Designing a minibinder against a TorD family chaperone

This site mixes aromatic and aliphatic side chains with charged ones, across helices, loops and a short strand. A binder must cover the oily surface while compensating any polar group that it strips of water. The target is a molecular chaperone TorD family protein from Dissulfurirhabdus thermomarina. All structures here are computed, as is every verdict on whether binding rises, falls or holds.

Target sequence: MFLGRAFQYPDAQVALHGAWTLKKLARDLGLDLPDVPEISLEELQTEYTRLFINSPEGAAAPPYASIYRHRAGFLYQEGHDEALSYYREMGFEPVEGPEPGDHIGFELAFVGLLLEEGRLDLLERFLGGHLLKWYPELAARLLAARPHPFYAALAQVTDACLNRLLEEVVHEEKRVP

Starting binder, 69 residues: SREAVRAFVFRLLRRLRDFDSDDAEDRHRFRSEINGEFFDRMEEALERGEIDEDEARRLYYDFMFVRRS

A model of the two together, with the target as the first chain:
Amino acid sequence: MFLGRAFQYPDAQVALHGAWTLKKLARDLGLDLPDVPEISLEELQTEYTRLFINSPEGAAAPPYASIYRHRAGFLYQEGHDEALSYYREMGFEPVEGPEPGDHIGFELAFVGLLLEEGRLDLLERFLGGHLLKWYPELAARLLAARPHPFYAALAQVTDACLNRLLEEVVHEEKRVP
Amino acid sequence: SREAVRAFVFRLLRRLRDFDSDDAEDRHRFRSEINGEFFDRMEEALERGEIDEDEARRLYYDFMFVRRS
């Protein structure tokens, strides 16, 4: 729940408790990350806008699959349609609202949903065939933008979490013929 | 009650659906407000024993995804 929430426009609780939560997750994952200094809600929202929404040069790291799953041709929406196809395979649609369904927040929530439903077969395909095909580029663009340590930690913790989860799911698949 | 918590969550979903703005920052701010209301209510409901952690996770997925059928 936290990782997906942290990739959305910040609220007061994320600003107040988010650094502590990221430090805890990093320790649980065995990551050695720099200290994450406290940040006010206003500072965090300003940084979010620069990184994910807009700046004079455009958003540094737009948090949508459609941005990074692009390939030659008219494939800008391929990442979006790919994400929705996975949701629909489970019988779901993303809740209608201001954000499109390929936003990283929806995709991270879907990872949690697949775990909750015990659909490890689909989780492996979603992680290996879709989410990890584009999330590393998002993370790289985010880190290259020289983000506040909060977002640097978020990017690295998310990457470690997703890769460890895929490794565990692949291991489980090979142990059970 | 559990029913009251679910009704609150679906009310938030209606507000998300009905909101419309051409300003991207305004859309993100609105989503943040709805997120804040959701998580505040979940924390309250957990503290009062209206729901447990499993129910809170299920409500989060209902807050993000809708069943097609």
């Amino acid at each position: 729940m936290f990782l997906g929430r942290a990739f959305q426009y910040p609220d007061a609780q994320v600003a107040l408790h988010g650094a502590w939560t990221l430090k805890k997750l990093a320790r649980d994952l065995g990551l050695d990350l720099p200290d994450v200094p406290e940040i006010s809600l206003e500072e965090l929202q300003t940084e979010y806008t620069r990184l994910f929404i807009n700046s004079p040069e455009g958003a540094a790291a737009p948090p949508y699959a459609s941005i990074y799953r692009h390939r030659a041709g008219f494939l800008y929406q391929e990442g979006h349609d790919e994400a929705l196809s996975y949701y629909r395979e489970m019988g779901f649609e993303p809740v209608e609202g201001p954000e499109p369904g390929d936003h990283i927040g929806f995709e991270l929530a879907f990872v949690g949903l697949l775990l909750e439903e015990g659909r490890l077969d689909l989780l492996e395909r979603f992680l290996g065939g879709h989410l990890l095909k584009w999330y590393p580029e998002l993370a790289a663009r985010l880190l290259a933008a020289r983000p506040h340590p909060f977002y640097a930690a978020l990017a690295q913790v998310t990457d470690a979490c997703l890769n460890r989860l895929l490794e565990e799911v692949v291991h489980e698949e090979k142990r059970v013929p | 009650s559990r029913e009251a918590v679910r009704a609150f969550v679906f009310r938030l979903l209606r507000r998300l659906r009905d909101f419309d703005s051409d300003d991207a920052e305004d859309r993100h701010r609105f989503r943040s407000e709805i997120n804040g209301e959701f998580f505040d209510r979940m924390e309250e409901a957990l503290e009062r024993g209206e729901i447990d952690e499993d129910e809170a996770r299920r409500l989060y997925y209902d807050f993000m995804f809708v069943r097609r059928s």

Each variant introduces mutations into the incumbent, the best binder so far, and is compared with it.

1. Asp20→Ala is predicted to leave binding about the same. This loop position has no stable contact with the target before or after, so its charge probably matters little. The starting design remains the incumbent.

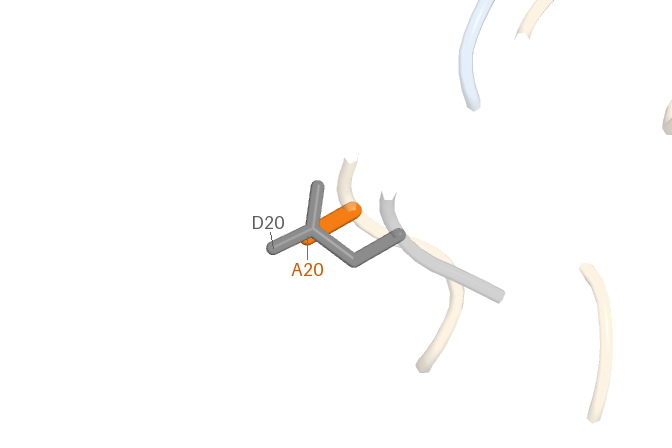
Asp20→Ala, with no target residue close enough to draw; close-ups show old side chains in gray, new ones in orange and target residues in blue. Each close-up shows one of several predicted models, with close polar atoms joined by dashes; the text goes by what most predictions agree on, which may be fewer bonds.

2. Arg29→Pro is predicted to impair binding. Arg29, in the binder's second helix, rests against target Tyr9, whereas the variant cannot be placed on the target reliably. Proline lacks the amide hydrogen that a helix needs for its backbone bonding, so it may distort this segment. Arginine stays.

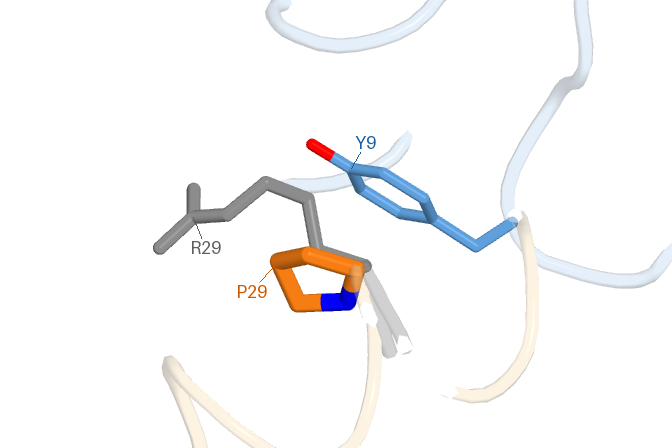
Arg29→Pro beside target Tyr9.

3. For Arg17→Pro, Ser32→Gly and Gly36→Ala together, the predicted effect is positive. Pro17, in the first helix, packs against target Glu96, which arginine only grazed. In the second helix, Ala36 settles against target Asp11, while Gly32 gives up serine's hydrogen bonds to the backbone of target Tyr9 and Pro10. Elsewhere, binder Glu25 and His28 gain hydrogen bonds to target Thr49 and Tyr48, respectively. The helix may sit better, but no single mutation can be credited. This variant becomes the incumbent.

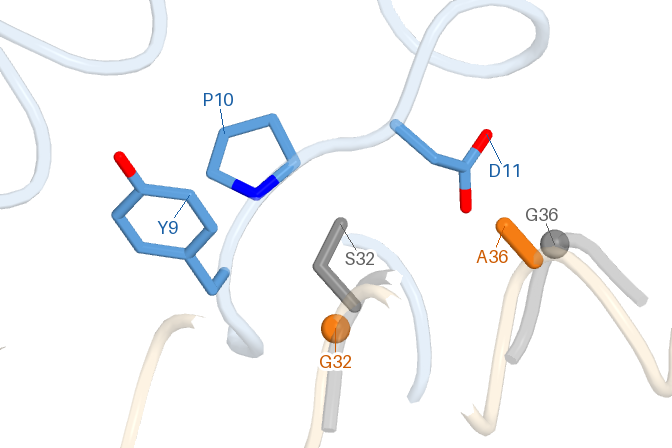
Ser32→Gly and Gly36→Ala near target Tyr9, Pro10 and Asp11.

4. Arg67→Lys has a neutral predicted effect. Both residues lie against target Phe92 from the binder's short strand, suggesting that either long, basic side chain serves. The mutation is not kept.

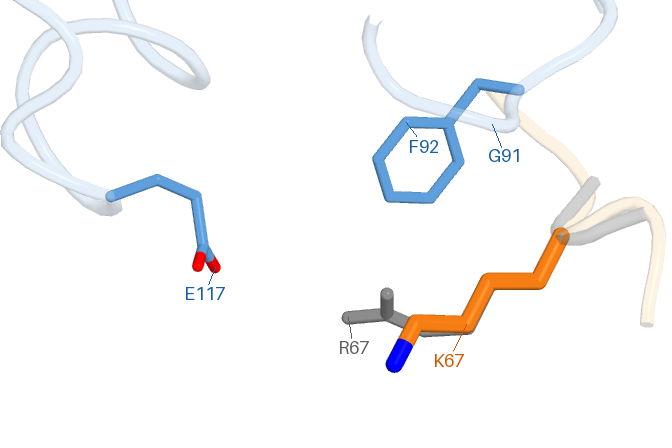
Arg67→Lys with target Gly91, Phe92 and Glu117.

5. Arg29→Asn, Gly32→Thr and Phe39→Leu are predicted to impair binding severely. No dependable model of the complex emerges. In the incumbent, these second-helix positions meet target Tyr9, lightly brush Tyr9 and Asp11, and pack against target Arg5, respectively. Asparagine and threonine are both mediocre helix formers, and leucine removes an aromatic face, so there are several possible causes. The incumbent stands.

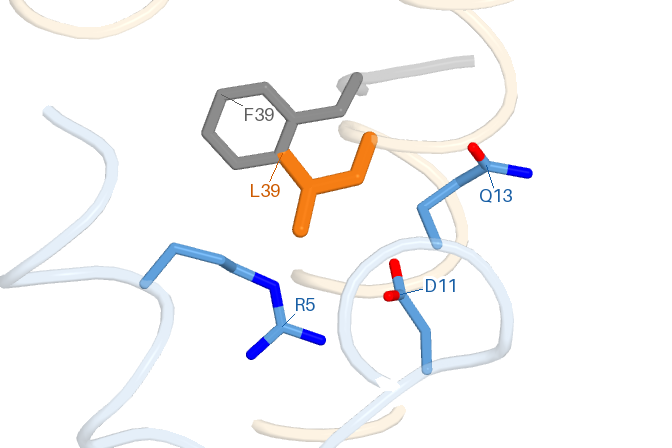
Phe39→Leu near target Arg5, Asp11 and Gln13.

6. The predicted effect of His28→Arg, Phe39→Ala and Met64→Arg is strongly negative, and the binder's placement becomes uncertain. In the incumbent, His28 hydrogen-bonds to target Tyr48, Tyr64 and Glu99, Phe39 covers target Arg5, and Met64 lies on target Phe106 and Ala109. Putting a charge on that last, nonpolar patch could be costly, although the other mutations also replace interface residues. None is retained.

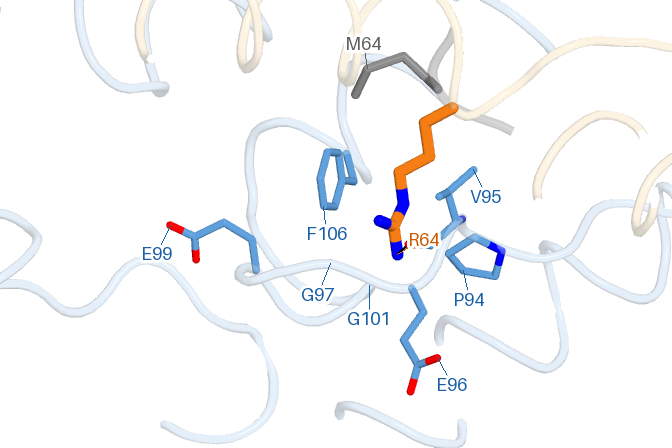
Met64→Arg among target residues including Val95, Glu99 and Phe106.

7. With Arg29→Ile, predicted binding is essentially unchanged. Isoleucine packs against target Tyr9 as arginine does. The positive charge therefore seems dispensable, which points to the backbone as proline's problem in variant 2. The incumbent keeps Arg29.

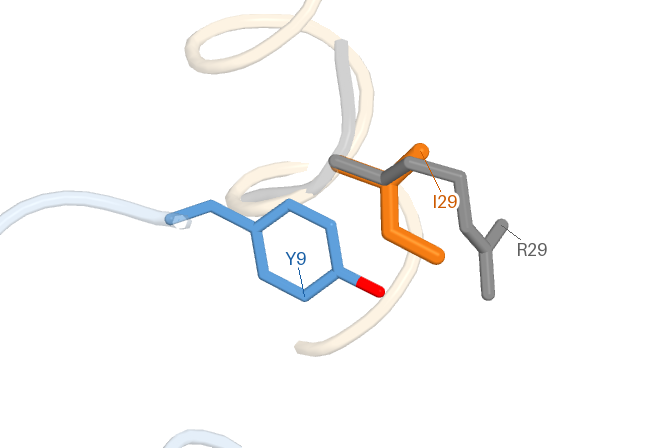
Arg29→Ile beside target Tyr9.

8. Leu13→Val, Asp20→Ala, Glu25→Leu and Tyr61→Ile are predicted to improve binding. Val13 preserves the contact with target Val95, and Ala20 still has no steady partner. Leu25 loses glutamate's hydrogen bond to target Thr49 and only skims the surface. In the third helix, Ile61 retains packing against target Leu113 and Glu116 but gives up tyrosine's hydrogen bond to the backbone of target Gly112. These contacts do not explain the gain, though they warn against judging a design by hydrogen bonds alone. All four mutations carry forward.

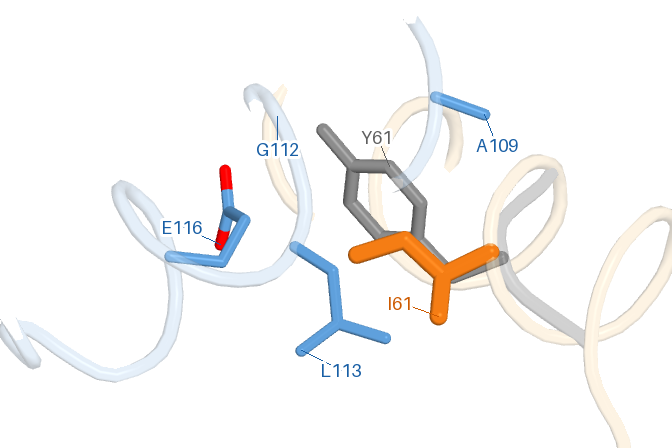
Tyr61→Ile with target Ala109, Gly112, Leu113 and Glu116.

9. Arg31→Ile is predicted to improve binding. Arginine packs against target Pro98, and isoleucine extends this second-helix contact to target Glu99. Binder Phe19 also reaches Pro98, and binder Arg27 gains a salt bridge to Glu99 and a hydrogen bond to target Tyr64. Binder His28 and Asn35 lose hydrogen bonds to target Glu99 and Gln8. A compact hydrocarbon plausibly suits the proline ring better, leaving Arg27 to pair with the acid. This is the new incumbent.

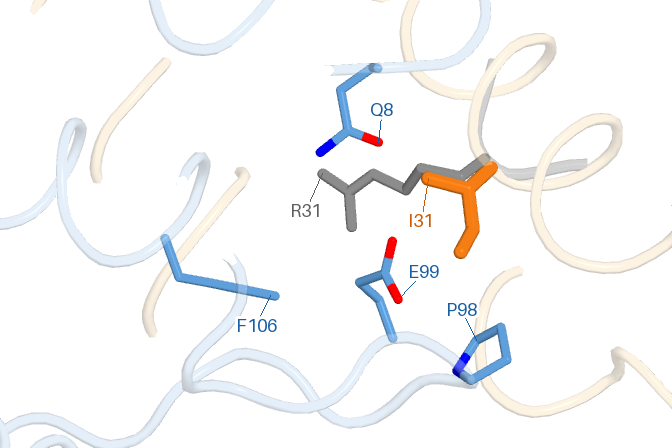
Arg31→Ile with target Gln8, Pro98, Glu99 and Phe106.

10. For Phe19→Leu, Arg29→Pro and Arg58→Gln, the predicted effect is sharply negative, with no trustworthy bound arrangement. The incumbent's Phe19 touches target Pro98, its Arg29 now hydrogen-bonds to target Tyr9, and its Arg58 forms a salt bridge with target Glu116. Glutamine cannot supply that charge, but proline was already harmful alone and could account for the loss. The variant is dropped.

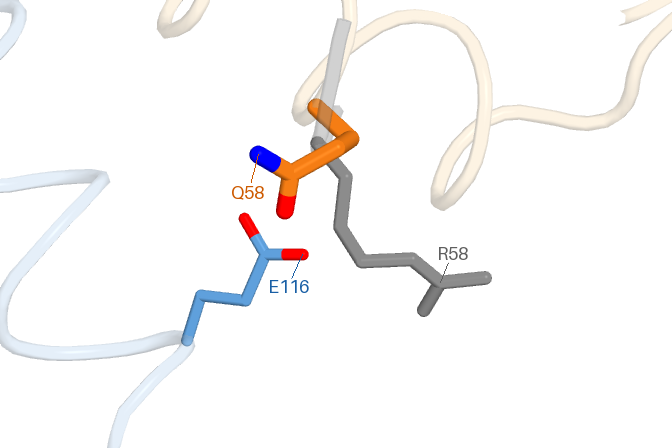
Arg58→Gln beside target Glu116.

11. Leu16→Tyr, Leu25→Glu and Ile61→Tyr are predicted to impair binding greatly. Tyr16 extends leucine's contact with target Pro98 to Val95 and Gly97. Glu25 makes only glancing contact, and Tyr61 restores the hydrogen bond to target Gly112. Meanwhile, binder Pro17 and Phe19 lose their packing against target Glu96 and Pro98. The bulkier Tyr16 may displace these neighbours, but the two reversions could also contribute. The incumbent holds.

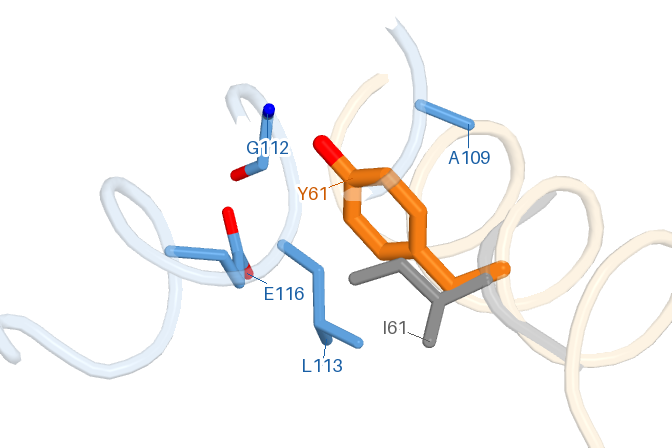
Ile61→Tyr with target Ala109, Gly112, Leu113 and Glu116.

12. Ala36→Leu has a negative predicted effect. Both side chains pack against target Asp11, so the extra bulk finds no new partner. A large hydrocarbon may crowd the carboxylate or shield it from water, where a methyl group fits comfortably. Alanine is kept.

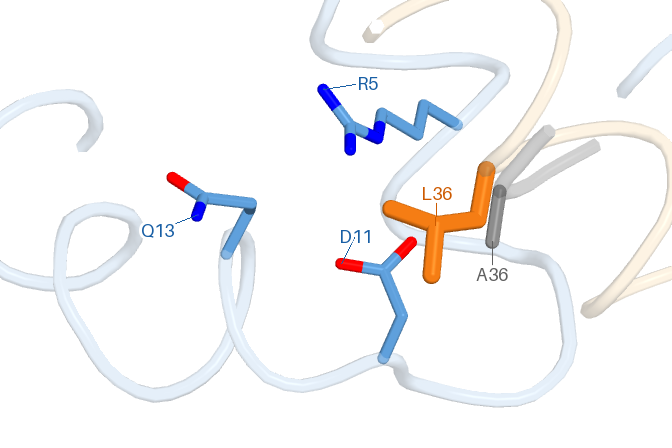
Ala36→Leu near target Arg5, Asp11 and Gln13.

13. Arg2→Val, Phe19→Leu, Arg48→Asn and Ile61→Tyr are predicted to impair binding substantially. Binder positions 2 and 48 have no lasting target contact either way, Leu19 still meets target Pro98, and Tyr61 again bonds to target Gly112. The contacts offer no clear explanation. Tyr61 also appeared in variant 11, which casts suspicion on it without isolating its effect. Nothing carries forward.

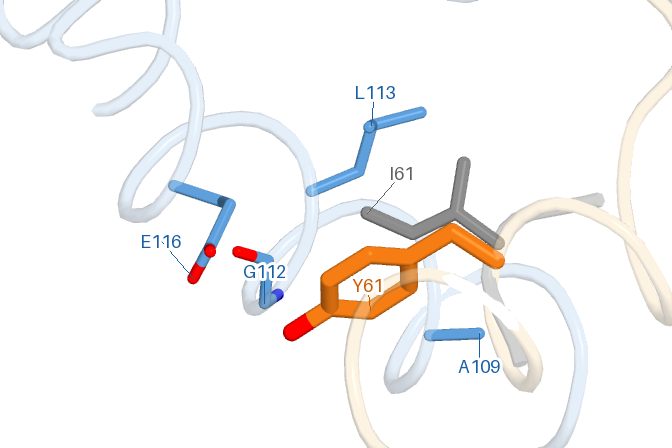
Ile61→Tyr shown against target Ala109, Gly112, Leu113 and Glu116.

14. Arg29→Phe, Glu43→Asn, Phe65→Leu and Arg68→Ile have a large negative predicted effect. Phe29 scarcely reaches target Tyr9, Asn43 loses a faint contact with target Gln13, and Ile68 keeps the backbone hydrogen bond to target Gly91. The most striking change is on the binder's strand. Phe65 fills a pocket of target Tyr87, Phe92, Pro94, Phe106, Ala109, Phe110 and Leu113, of which leucine engages only Phe110 and Leu113. An underfilled pocket is a likely contributor, although untested alone. The incumbent is unchanged.

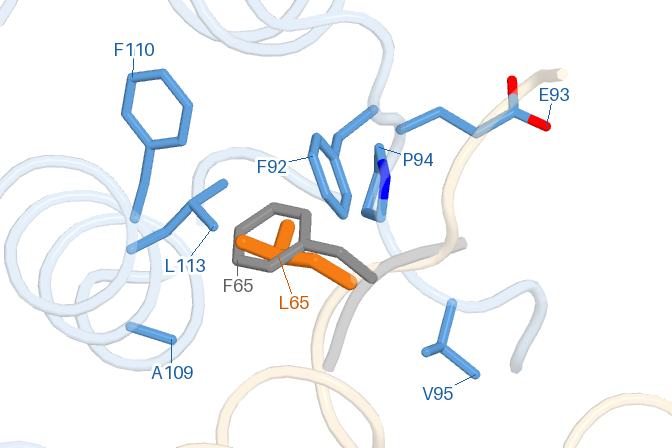
Phe65→Leu among target residues including Phe92, Pro94, Phe110 and Leu113.

15. Arg29→Pro, applied to the current incumbent, is predicted to impair binding severely. Arginine's packing and hydrogen bond with target Tyr9 give way to a complex that cannot be modelled with confidence. Helix disruption is again the natural inference, and arginine stays.

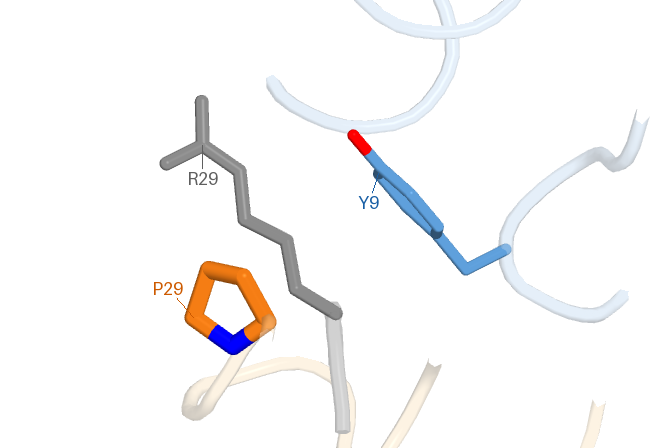
Arg29→Pro next to target Tyr9.

16. Asp54→Arg is predicted to make little difference to binding. In the third helix, a marginal contact with target Glu116 becomes a salt bridge, and binder Arg58 gains one with target Glu117. Binder Arg57 and Arg58 already pair with Glu116, so further charge may be redundant. Aspartate is retained.

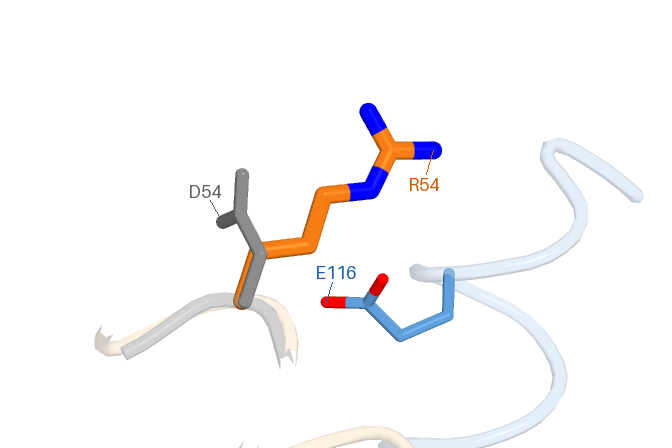
Asp54→Arg beside target Glu116.

17. For Leu25→Met, Glu43→Thr, Phe65→Asn and Arg68→Ala, the predicted effect is strongly negative, and the binder finds no convincing position. The incumbent's Leu25 and Glu43 hardly engage the target, while its Arg68 rests on target Gly91 and Glu93. Replacing Phe65 with a small polar amide in a hydrophobic pocket is the likeliest cause, consistent with variant 14 but again not isolated. The variant is discarded.

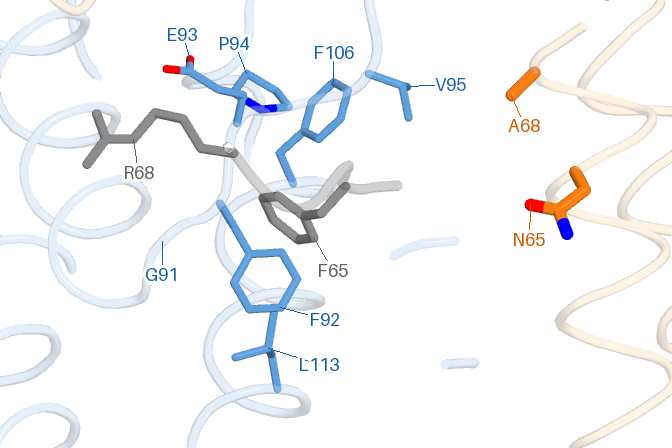
Phe65→Asn and Arg68→Ala, laid onto the incumbent's pose, near target residues including Gly91, Phe92, Glu93 and Phe106.

The best design overall is variant 9, which has a confidently modelled interface and is predicted to bind far better than the start. It carries Leu13→Val, Arg17→Pro, Asp20→Ala, Glu25→Leu, Arg31→Ile, Ser32→Gly, Gly36→Ala and Tyr61→Ile.

Final binder: SREAVRAFVFRLVRRLPDFASDDALDRHRFIGEINAEFFDRMEEALERGEIDEDEARRLYIDFMFVRRS

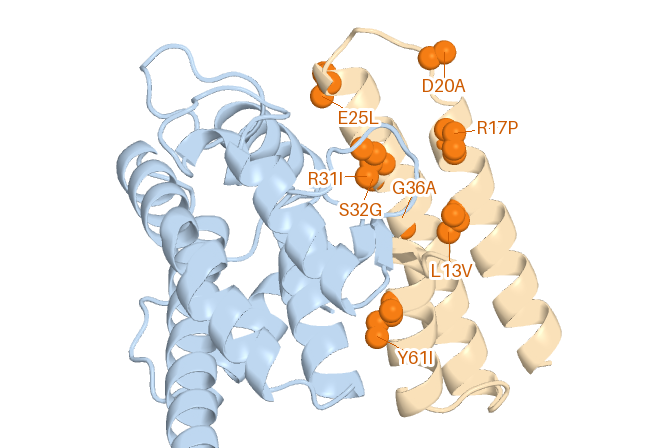
The final complex, with the target pale blue, the binder pale orange and side chains that differ from the start as orange spheres.

The predictions favor a hydrophobic anchor: binder Phe65 in the target's aromatic pocket, with Met64 on target Phe106 and Ala109. Binder residues 64, 66 and 68 secure this region through backbone hydrogen bonds to target Val95, Glu93 and Gly91. Nearby, the best design has Ile61 against target Leu113, and Arg57 and Arg58 paired with target Glu116.

Around target Pro98, the predictions favor nonpolar packing from binder Leu16, Phe19 and especially Ile31, with Arg27 balancing target Glu99. The second helix also presents His28 to target Tyr9 and Tyr48, a small alanine at 36 to target Asp11, and Phe39 to target Arg5. Binder position 29 accepts arginine or isoleucine.

The clearest things to avoid are proline at binder position 29 and leucine's bulk at 36. On evidence from combined mutations only, it is also prudent not to shrink Phe65 or Phe39, charge position 64, enlarge Leu16 or restore Tyr61. Extra salt bridges or hydrogen bonds do not by themselves ensure better predicted binding.